# Fitting a nanobody to a DUF86 protein

The site on this target, a DUF86 domain-containing protein from Eubacteriales, poses a problem of mixed chemistry. Its helices display leucines, isoleucines and alanines among acidic and basic side chains. A binder has to cover nonpolar surface without stripping water from charges that it cannot pair.

Target sequence: MNEDRLLAVIADMSESIEQLKQCRIILESKEEDETSIFITYGLKQLFVESFITVEDFTSIMLKELKRFKIGIDMRQGLSILLENHIIDERQNDFLNAARLLRNRISHRYKEPSREELMAFVKNQEDSFDEILTVMKRQLIK

Starting nanobody (VHH): QLQLVESGGGLVQAGGSMRLSCAASRNISLIIYGWHRQAPGKQRELVAKILDDLTDYADSVKGRFTISRDNTKNTVYLQMNSLKVEDTAVYYCAARVLRTGETYWGQGTQVTVSS

Predicted complex (target, then binder):
Amino acid sequence: MNEDRLLAVIADMSESIEQLKQCRIILESKEEDETSIFITYGLKQLFVESFITVEDFTSIMLKELKRFKIGIDMRQGLSILLENHIIDERQNDFLNAARLLRNRISHRYKEPSREELMAFVKNQEDSFDEILTVMKRQLIK
Amino acid sequence: QLQLVESGGGLVQAGGSMRLSCAASRNISLIIYGWHRQAPGKQRELVAKILDDLTDYADSVKGRFTISRDNTKNTVYLQMNSLKVEDTAVYYCAARVLRTGETYWGQGTQVTVSS
């Protein structure tokens, strides 16, 4: 296992989750003003960055399992993690929902609203924390 | 930087128990604490490690040793039960900061298990 890369992934994920939660809290607690659009871009960017970190983690695990292939898509990667009990079914459902939402951010005609993204982050706070714990468990073993 | 100070070592009879303590000079998040040991003429080996409440142990100590952490005291413990003569070593506290990858070591504490 590339331990140095996994350390960086865990640190980045921890920071991204914290910033994502703070960004959501600011947008909820604050009356909309001229700064809100910039904070919304921040929320979007932080969500994308958190998912890139999940992609990096998945790549590291697939290489450890000797299941990495060039061109493997993220849905297939997550299925392999589930098969190997690195994640459970609820976590797999969460990550696939996050994947689909992240894909919509990349499509300029399907972009989620600020409210949709904020609701996802708020409703899935525990799920983000669980994925970070999954990453930490792989490091300590 | 981070300083680690071990205490609690000494002489103990086989079958006995002992608890080691490691006081950290700072509270750092995203940090792996570990206990390592080095017997005379042998290489230093990992005994136990902890990240948050997640733990892992060397096979030779599973079921006998317990690593734990008190965040209010910035202290990591190694509870050693059912001690064997083979557990005789200098025990070192180590910390690896995840963000930097840097590892810090204490000066070590001697544990001697007599038959």

All structures and binding effects described here are predicted by computation, and none has been measured. Numbering is sequential along each chain and follows no antibody scheme. Mutations are always in the binder, and each design is compared with the parent sequence, the best one so far.

## 1. D56N and R96K

Binder D56, in CDR2, rests against target K141. In CDR3, R96 forms salt bridges with target E3 and D4 and lies against L7. With both mutated, the design is expected to be a much stronger binder, and it becomes the parent sequence.

N56 only grazes target I140 and K141, and K96 only grazes E3 and L7, while binder D52 now packs against target K136. These contacts do not readily explain so large a gain, and this design alone cannot separate the mutations.

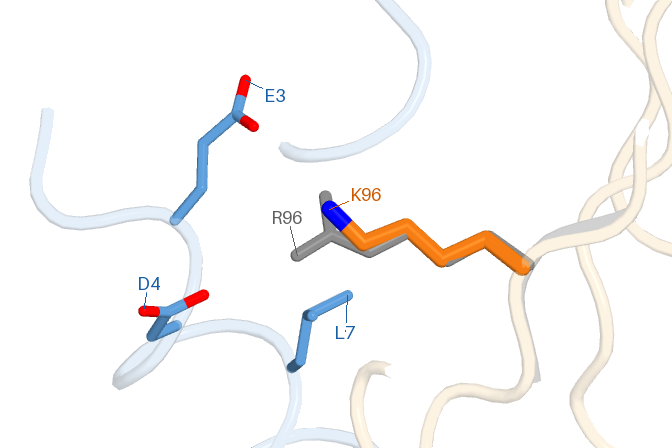
R96K, with the old side chain in gray, the new one in orange, and target E3, D4 and L7 in blue. Here and below, any dashes link polar atoms that lie close in one sampled model; the text counts only contacts that most of the models share.

## 2. D52L, L54M and N56R

Binder D52 forms a salt bridge with target K136, L54 lies against K136 and I140, and N56 brushes I140 and K141. Replacing all three is expected to hurt badly.

No reliable bound arrangement emerges. Removing an acid and adding an arginine beside the target's lysines may be electrostatically costly, though no single mutation can be blamed.

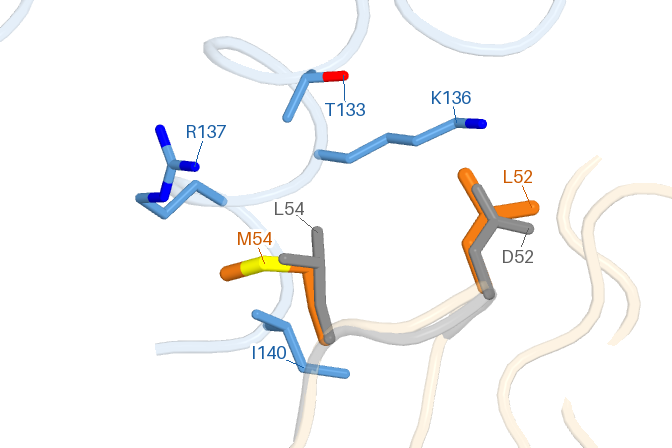
L54M and D52L, overlaid on the parent's pose, with target T133, K136, R137 and I140.

## 3. T55V

Binder T55 makes only glancing contact with target I140. Valine is expected to leave binding about the same, so threonine stays.

V55 has no lasting contact with the target, which probably explains why trading a hydroxyl for a methyl matters little.

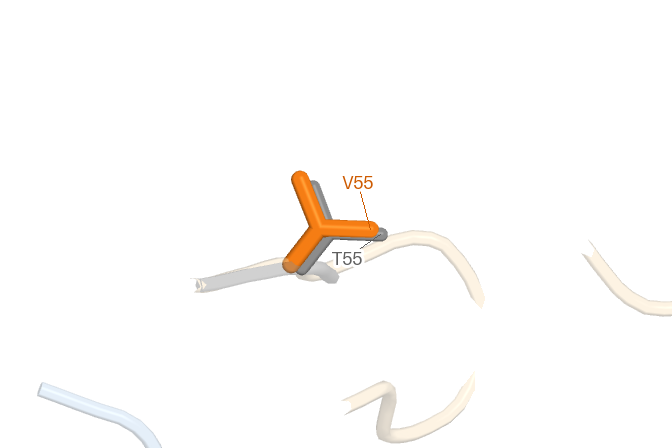
T55V, with no target residue near enough to be drawn.

## 4. L30F, K49Q and L54Y

Binder L30, in CDR1, sits against target A11 and S14. In CDR2, K49 packs against target I140 and hydrogen-bonds to its backbone, while L54 touches K136 and I140. The result is expected to be a much weaker binder and is set aside.

The nanobody cannot be placed with confidence. The aromatic rings may crowd the interface, or the shorter glutamine may fail to reach the target backbone.

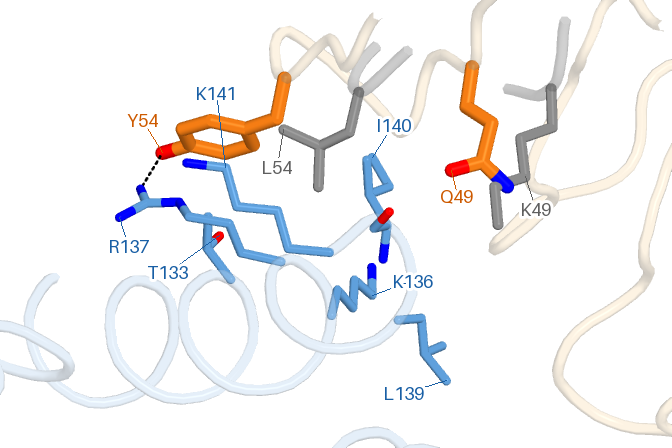
L54Y and K49Q with target T133, K136, R137, L139, I140 and K141.

## 5. L98V

Binder L98, in CDR3, covers a nonpolar patch formed by target L7, I10 and L139. Valine is expected to help, and it is carried forward.

V98 keeps target L7 and I10 but gives up L139. Elsewhere, binder L51 gains packing against target I140, binder N56 hydrogen-bonds to that residue's backbone, and binder L30 loses its packing against A11 and S14. A side chain that branches close to the backbone may let the nanobody settle in a way that favors CDR2.

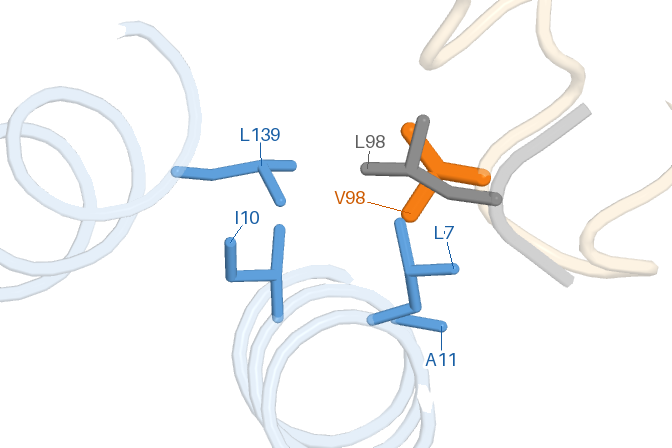
L98V with target L7, I10, A11 and L139.

## 6. I32Y

Binder I32, in CDR1, leans on target L139. With tyrosine here, the design is expected to be a far weaker binder, and the parent sequence stands.

Y32 reaches both L139 and I140 of the target, but binder L51 loses its packing against I140. The ring may be too bulky, gaining contact at a neighbor's expense.

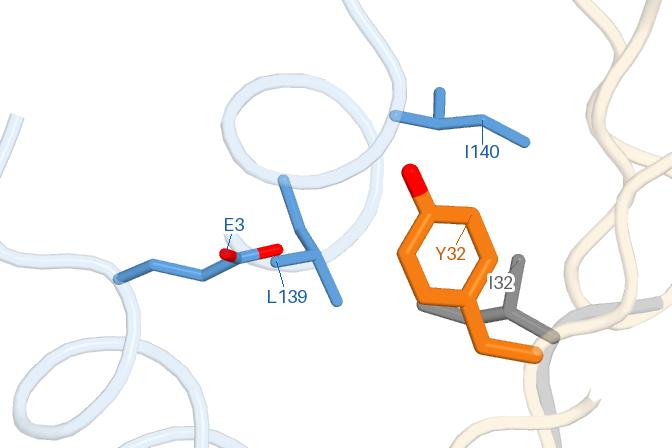
I32Y with target E3, L139 and I140.

## 7. K96R

In the current parent sequence, binder K96 forms a salt bridge with target E3. Restoring arginine is expected to make little difference, so lysine remains.

R96 pairs with target E3 and D4 and lies against L7. Exposed salt bridges often barely repay the cost of displacing water, which may apply here. The tie also hints that D56N drove the gain in design 1, although the background has since changed.

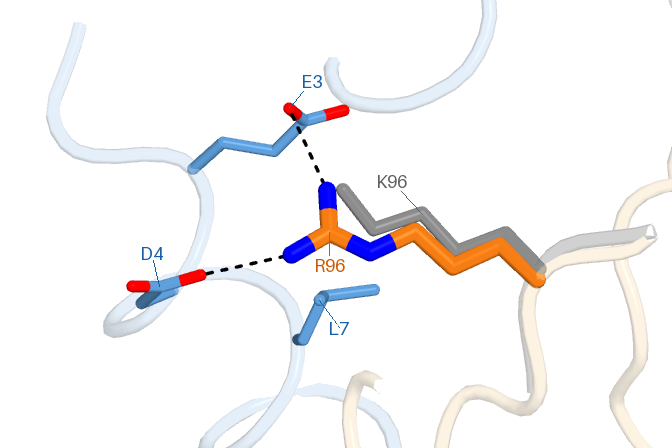
K96R with target E3, D4 and L7.

## 8. I50Y, L54F and V98E

Binder I50 skims target I140, L54 now lies along T133, K136 and R137, and V98 covers L7 and I10. Together these mutations are expected to hurt severely, and none is kept.

Y50 remains peripheral, F54 adds target I140, and E98 retains only L7. Binder K49 loses its backbone hydrogen bond to target I140 and pairs with E3, while binder K96 gains a salt bridge to D4 and L30 regains A11. Plausible costs are the lost hydrogen bond and a carboxylate placed on nonpolar surface.

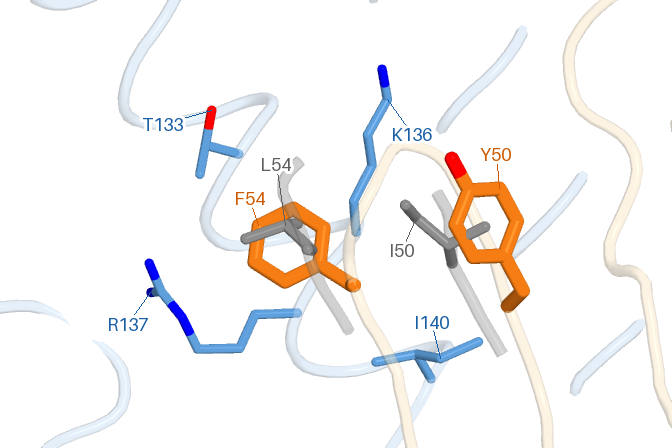
L54F and I50Y with target T133, K136, R137 and I140.

## 9. I31V, I32V and G101R

Binder I31 has no steady target contact, I32 rests on target L139, and G101, in CDR3, just reaches L7. This design is expected to be a stronger binder, and all three mutations enter the parent sequence.

V31 stays off the target, V32 lightly touches L139 and I140, and R101 packs against L7. The salt bridge from binder K96 to target E3 disappears. Arginine's long carbon chain may supply packing that glycine cannot, but the valines could also contribute.

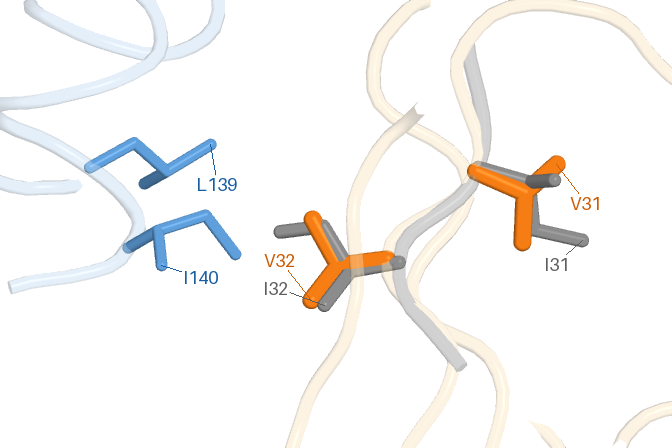
I32V and I31V with target L139 and I140.

## 10. L51K

Binder L51 lies against target K136. Lysine in its place is expected to hurt greatly, so leucine is retained.

The prediction finds no convincing pose. Leucine can pack along the carbon chain of target K136, whereas a lysine probably brings like charges together where water has limited access.

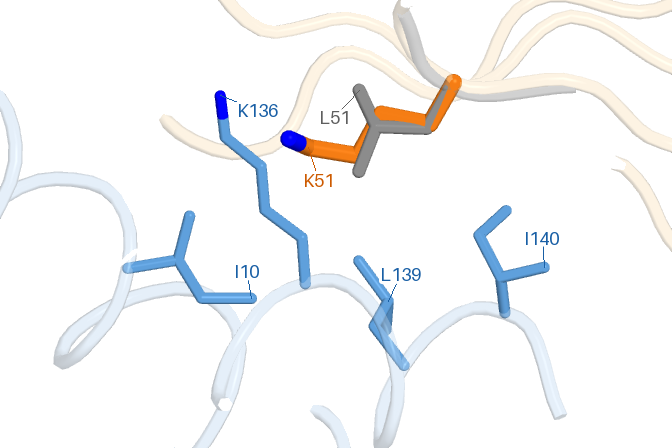
L51K, overlaid on the parent's pose, with target I10, K136, L139 and I140.

## 11. R99S and R101K

Binder R99 grazes target A11, S14 and E15, and R101 rests on L7. The pair of mutations is expected neither to help nor to hurt appreciably, and the parent sequence is unchanged.

S99 brushes only target A11, while K101 packs against D4 and L7. Binder K96 regains its salt bridge to target E3 and packs against L7. R99 therefore seems dispensable, and lysine seems able to stand in at position 101, unless opposing effects cancel.

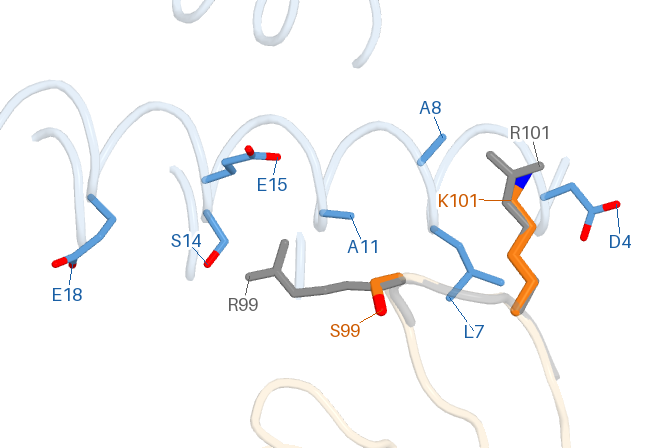
R101K and R99S with target D4, L7, A8, A11, S14, E15 and E18.

## 12. V98I

Binder V98 now sits against target L7, I10 and A11. Isoleucine is expected to give about equal binding, and valine stays.

I98 touches target L7, I10 and L139, and binder K96 again pairs with E3. Isoleucine and valine both branch at the beta carbon, unlike leucine, so shape may matter more than size here.

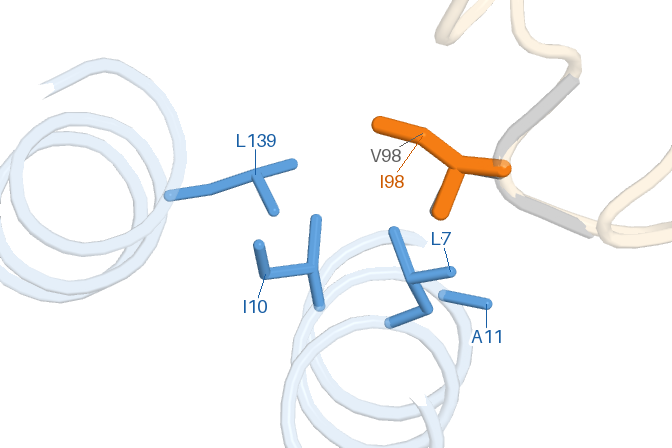
V98I with target L7, I10, A11 and L139.

## 13. L30H, V32I and D52I

Binder L30 lightly contacts target I10, A11, S14 and K136, V32 skims L139 and I140, and D52 holds its salt bridge with K136. The mutated design is expected to be a much weaker binder and is dropped.

It has no dependable placement on the target. Since earlier parents carried I32, suspicion falls mainly on the loss of the aspartate, although the histidine may share responsibility.

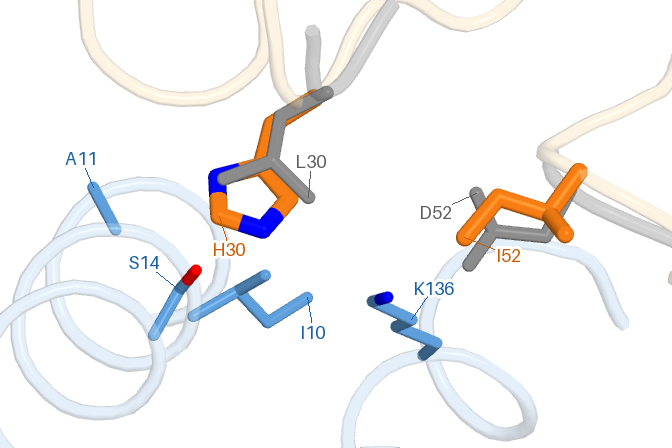
L30H and D52I, overlaid on the parent's pose, with target I10, A11, S14 and K136.

## 14. R101Y

Binder R101 lies across target L7. A tyrosine there is expected to hurt, so arginine is kept.

Y101 still packs against target L7, and the contacts alone do not explain the decline. Given that lysine appeared acceptable, a flexible, positive side chain may suit this spot near target D4.

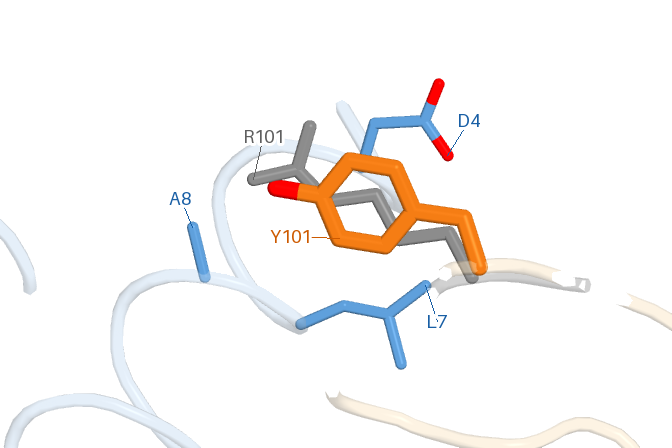
R101Y with target D4, L7 and A8.

## 15. K49E and D52W

Binder K49 hydrogen-bonds to the backbone of target I140, and D52 pairs with target K136. Changing both is expected to produce a far weaker binder, and neither mutation is adopted.

The nanobody shifts. E49 still touches target I140 but lacks the hydrogen bond, and W52 spreads over L7, K136 and L139 with no salt bridge. Binder L51 moves from target K136 to L139, N56 loses K141, and V98 loses L7. New contacts from binder L30 and K96 apparently cannot compensate, which suggests that the original polar pairings help hold the interface in register.

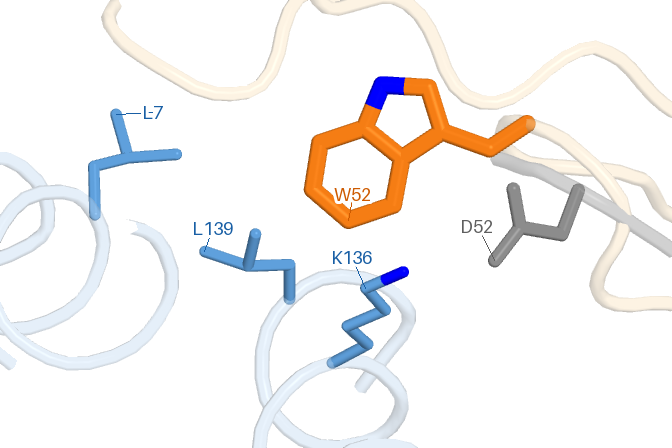
D52W with target L7, K136 and L139.

## 16. L51F, D52A and R101S

Binder L51 and D52 both engage target K136, and R101 covers L7. These mutations are expected to hurt, and the parent sequence stands.

F51 reaches target I10, K136, L139 and I140, but A52 only grazes K136, and S101 only grazes D4 and L7. Binder K96 gains a salt bridge to target E3, while N56 loses K141. Any benefit from the ring is probably outweighed by the lost pairing at position 52 and the lost packing at 101.

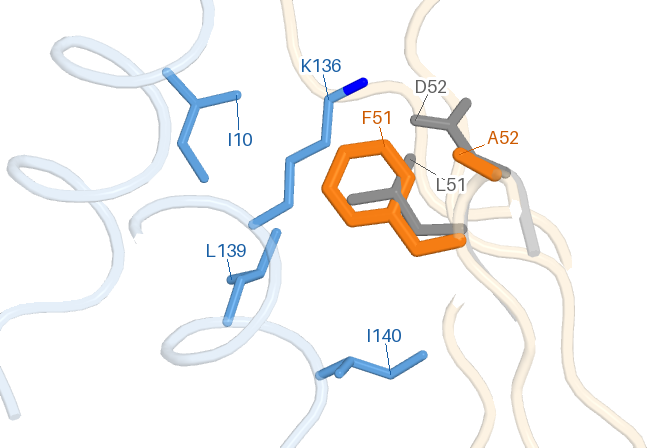
L51F and D52A with target I10, K136, L139 and I140.

## 17. L30Y, N56W and R101H

Binder L30 sits loosely by target I10, A11, S14 and K136. N56 hydrogen-bonds to the target's I140 backbone and packs against I140 and K141, and R101 rests on L7. The combination is expected to hurt heavily and is not kept.

No trustworthy complex is predicted. Tryptophan may be unable to reproduce asparagine's compact hydrogen bond, but the other new rings could also be responsible.

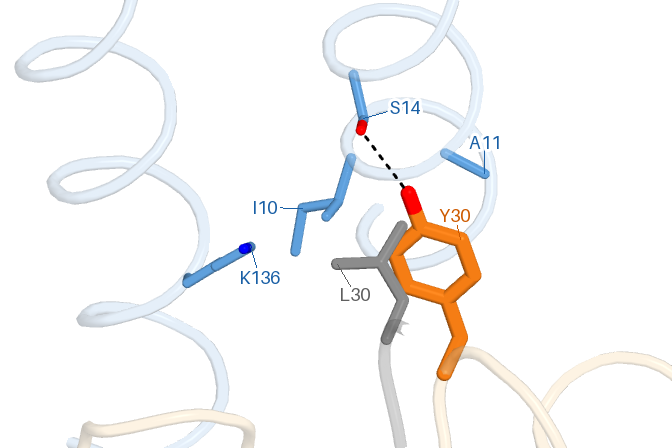
L30Y with target I10, A11, S14 and K136.

## What this target wants from a binder

The best overall is design 9, which carries I31V, I32V, D56N, R96K, L98V and G101R. It is expected to be a much stronger binder than the starting nanobody, and its interface is predicted with confidence.

Final sequence: QLQLVESGGGLVQAGGSMRLSCAASRNISLVVYGWHRQAPGKQRELVAKILDDLTNYADSVKGRFTISRDNTKNTVYLQMNSLKVEDTAVYYCAAKVVRTRETYWGQGTQVTVSS

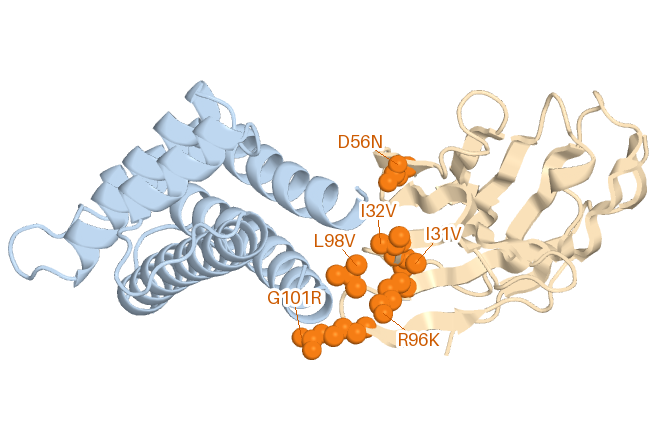
The whole final complex, with the target in pale blue, the binder in pale orange, and side chains that differ from the start as orange spheres.

The predictions favor a CDR2 that grips the target's C-terminal end. Binder K49 and N56 hydrogen-bond to the backbone of target I140, and binder D52 supplies an acid for target K136. Leucines at binder positions 51 and 54 pack against that same lysine, with L54 also covering target T133 and R137. Of these positions, only 51 was mutated alone, so the case for the others rests on contacts and combined mutations.

In CDR3, the predictions favor valine or isoleucine at position 98, over target L7 and I10, and arginine or probably lysine at 101, alongside L7. Binder positions 55, 96 and 99 tolerate the replacements tried.

They disfavor lysine at binder position 51 and tyrosine at 32 or 101. Every combination that removes K49 or D52, puts an acid at 98, or places a ring at 30, 54 or 56 is also expected to weaken binding. On this surface, extra contacts are a poor guide to predicted affinity, and side chains that match the local shape and charge fare best.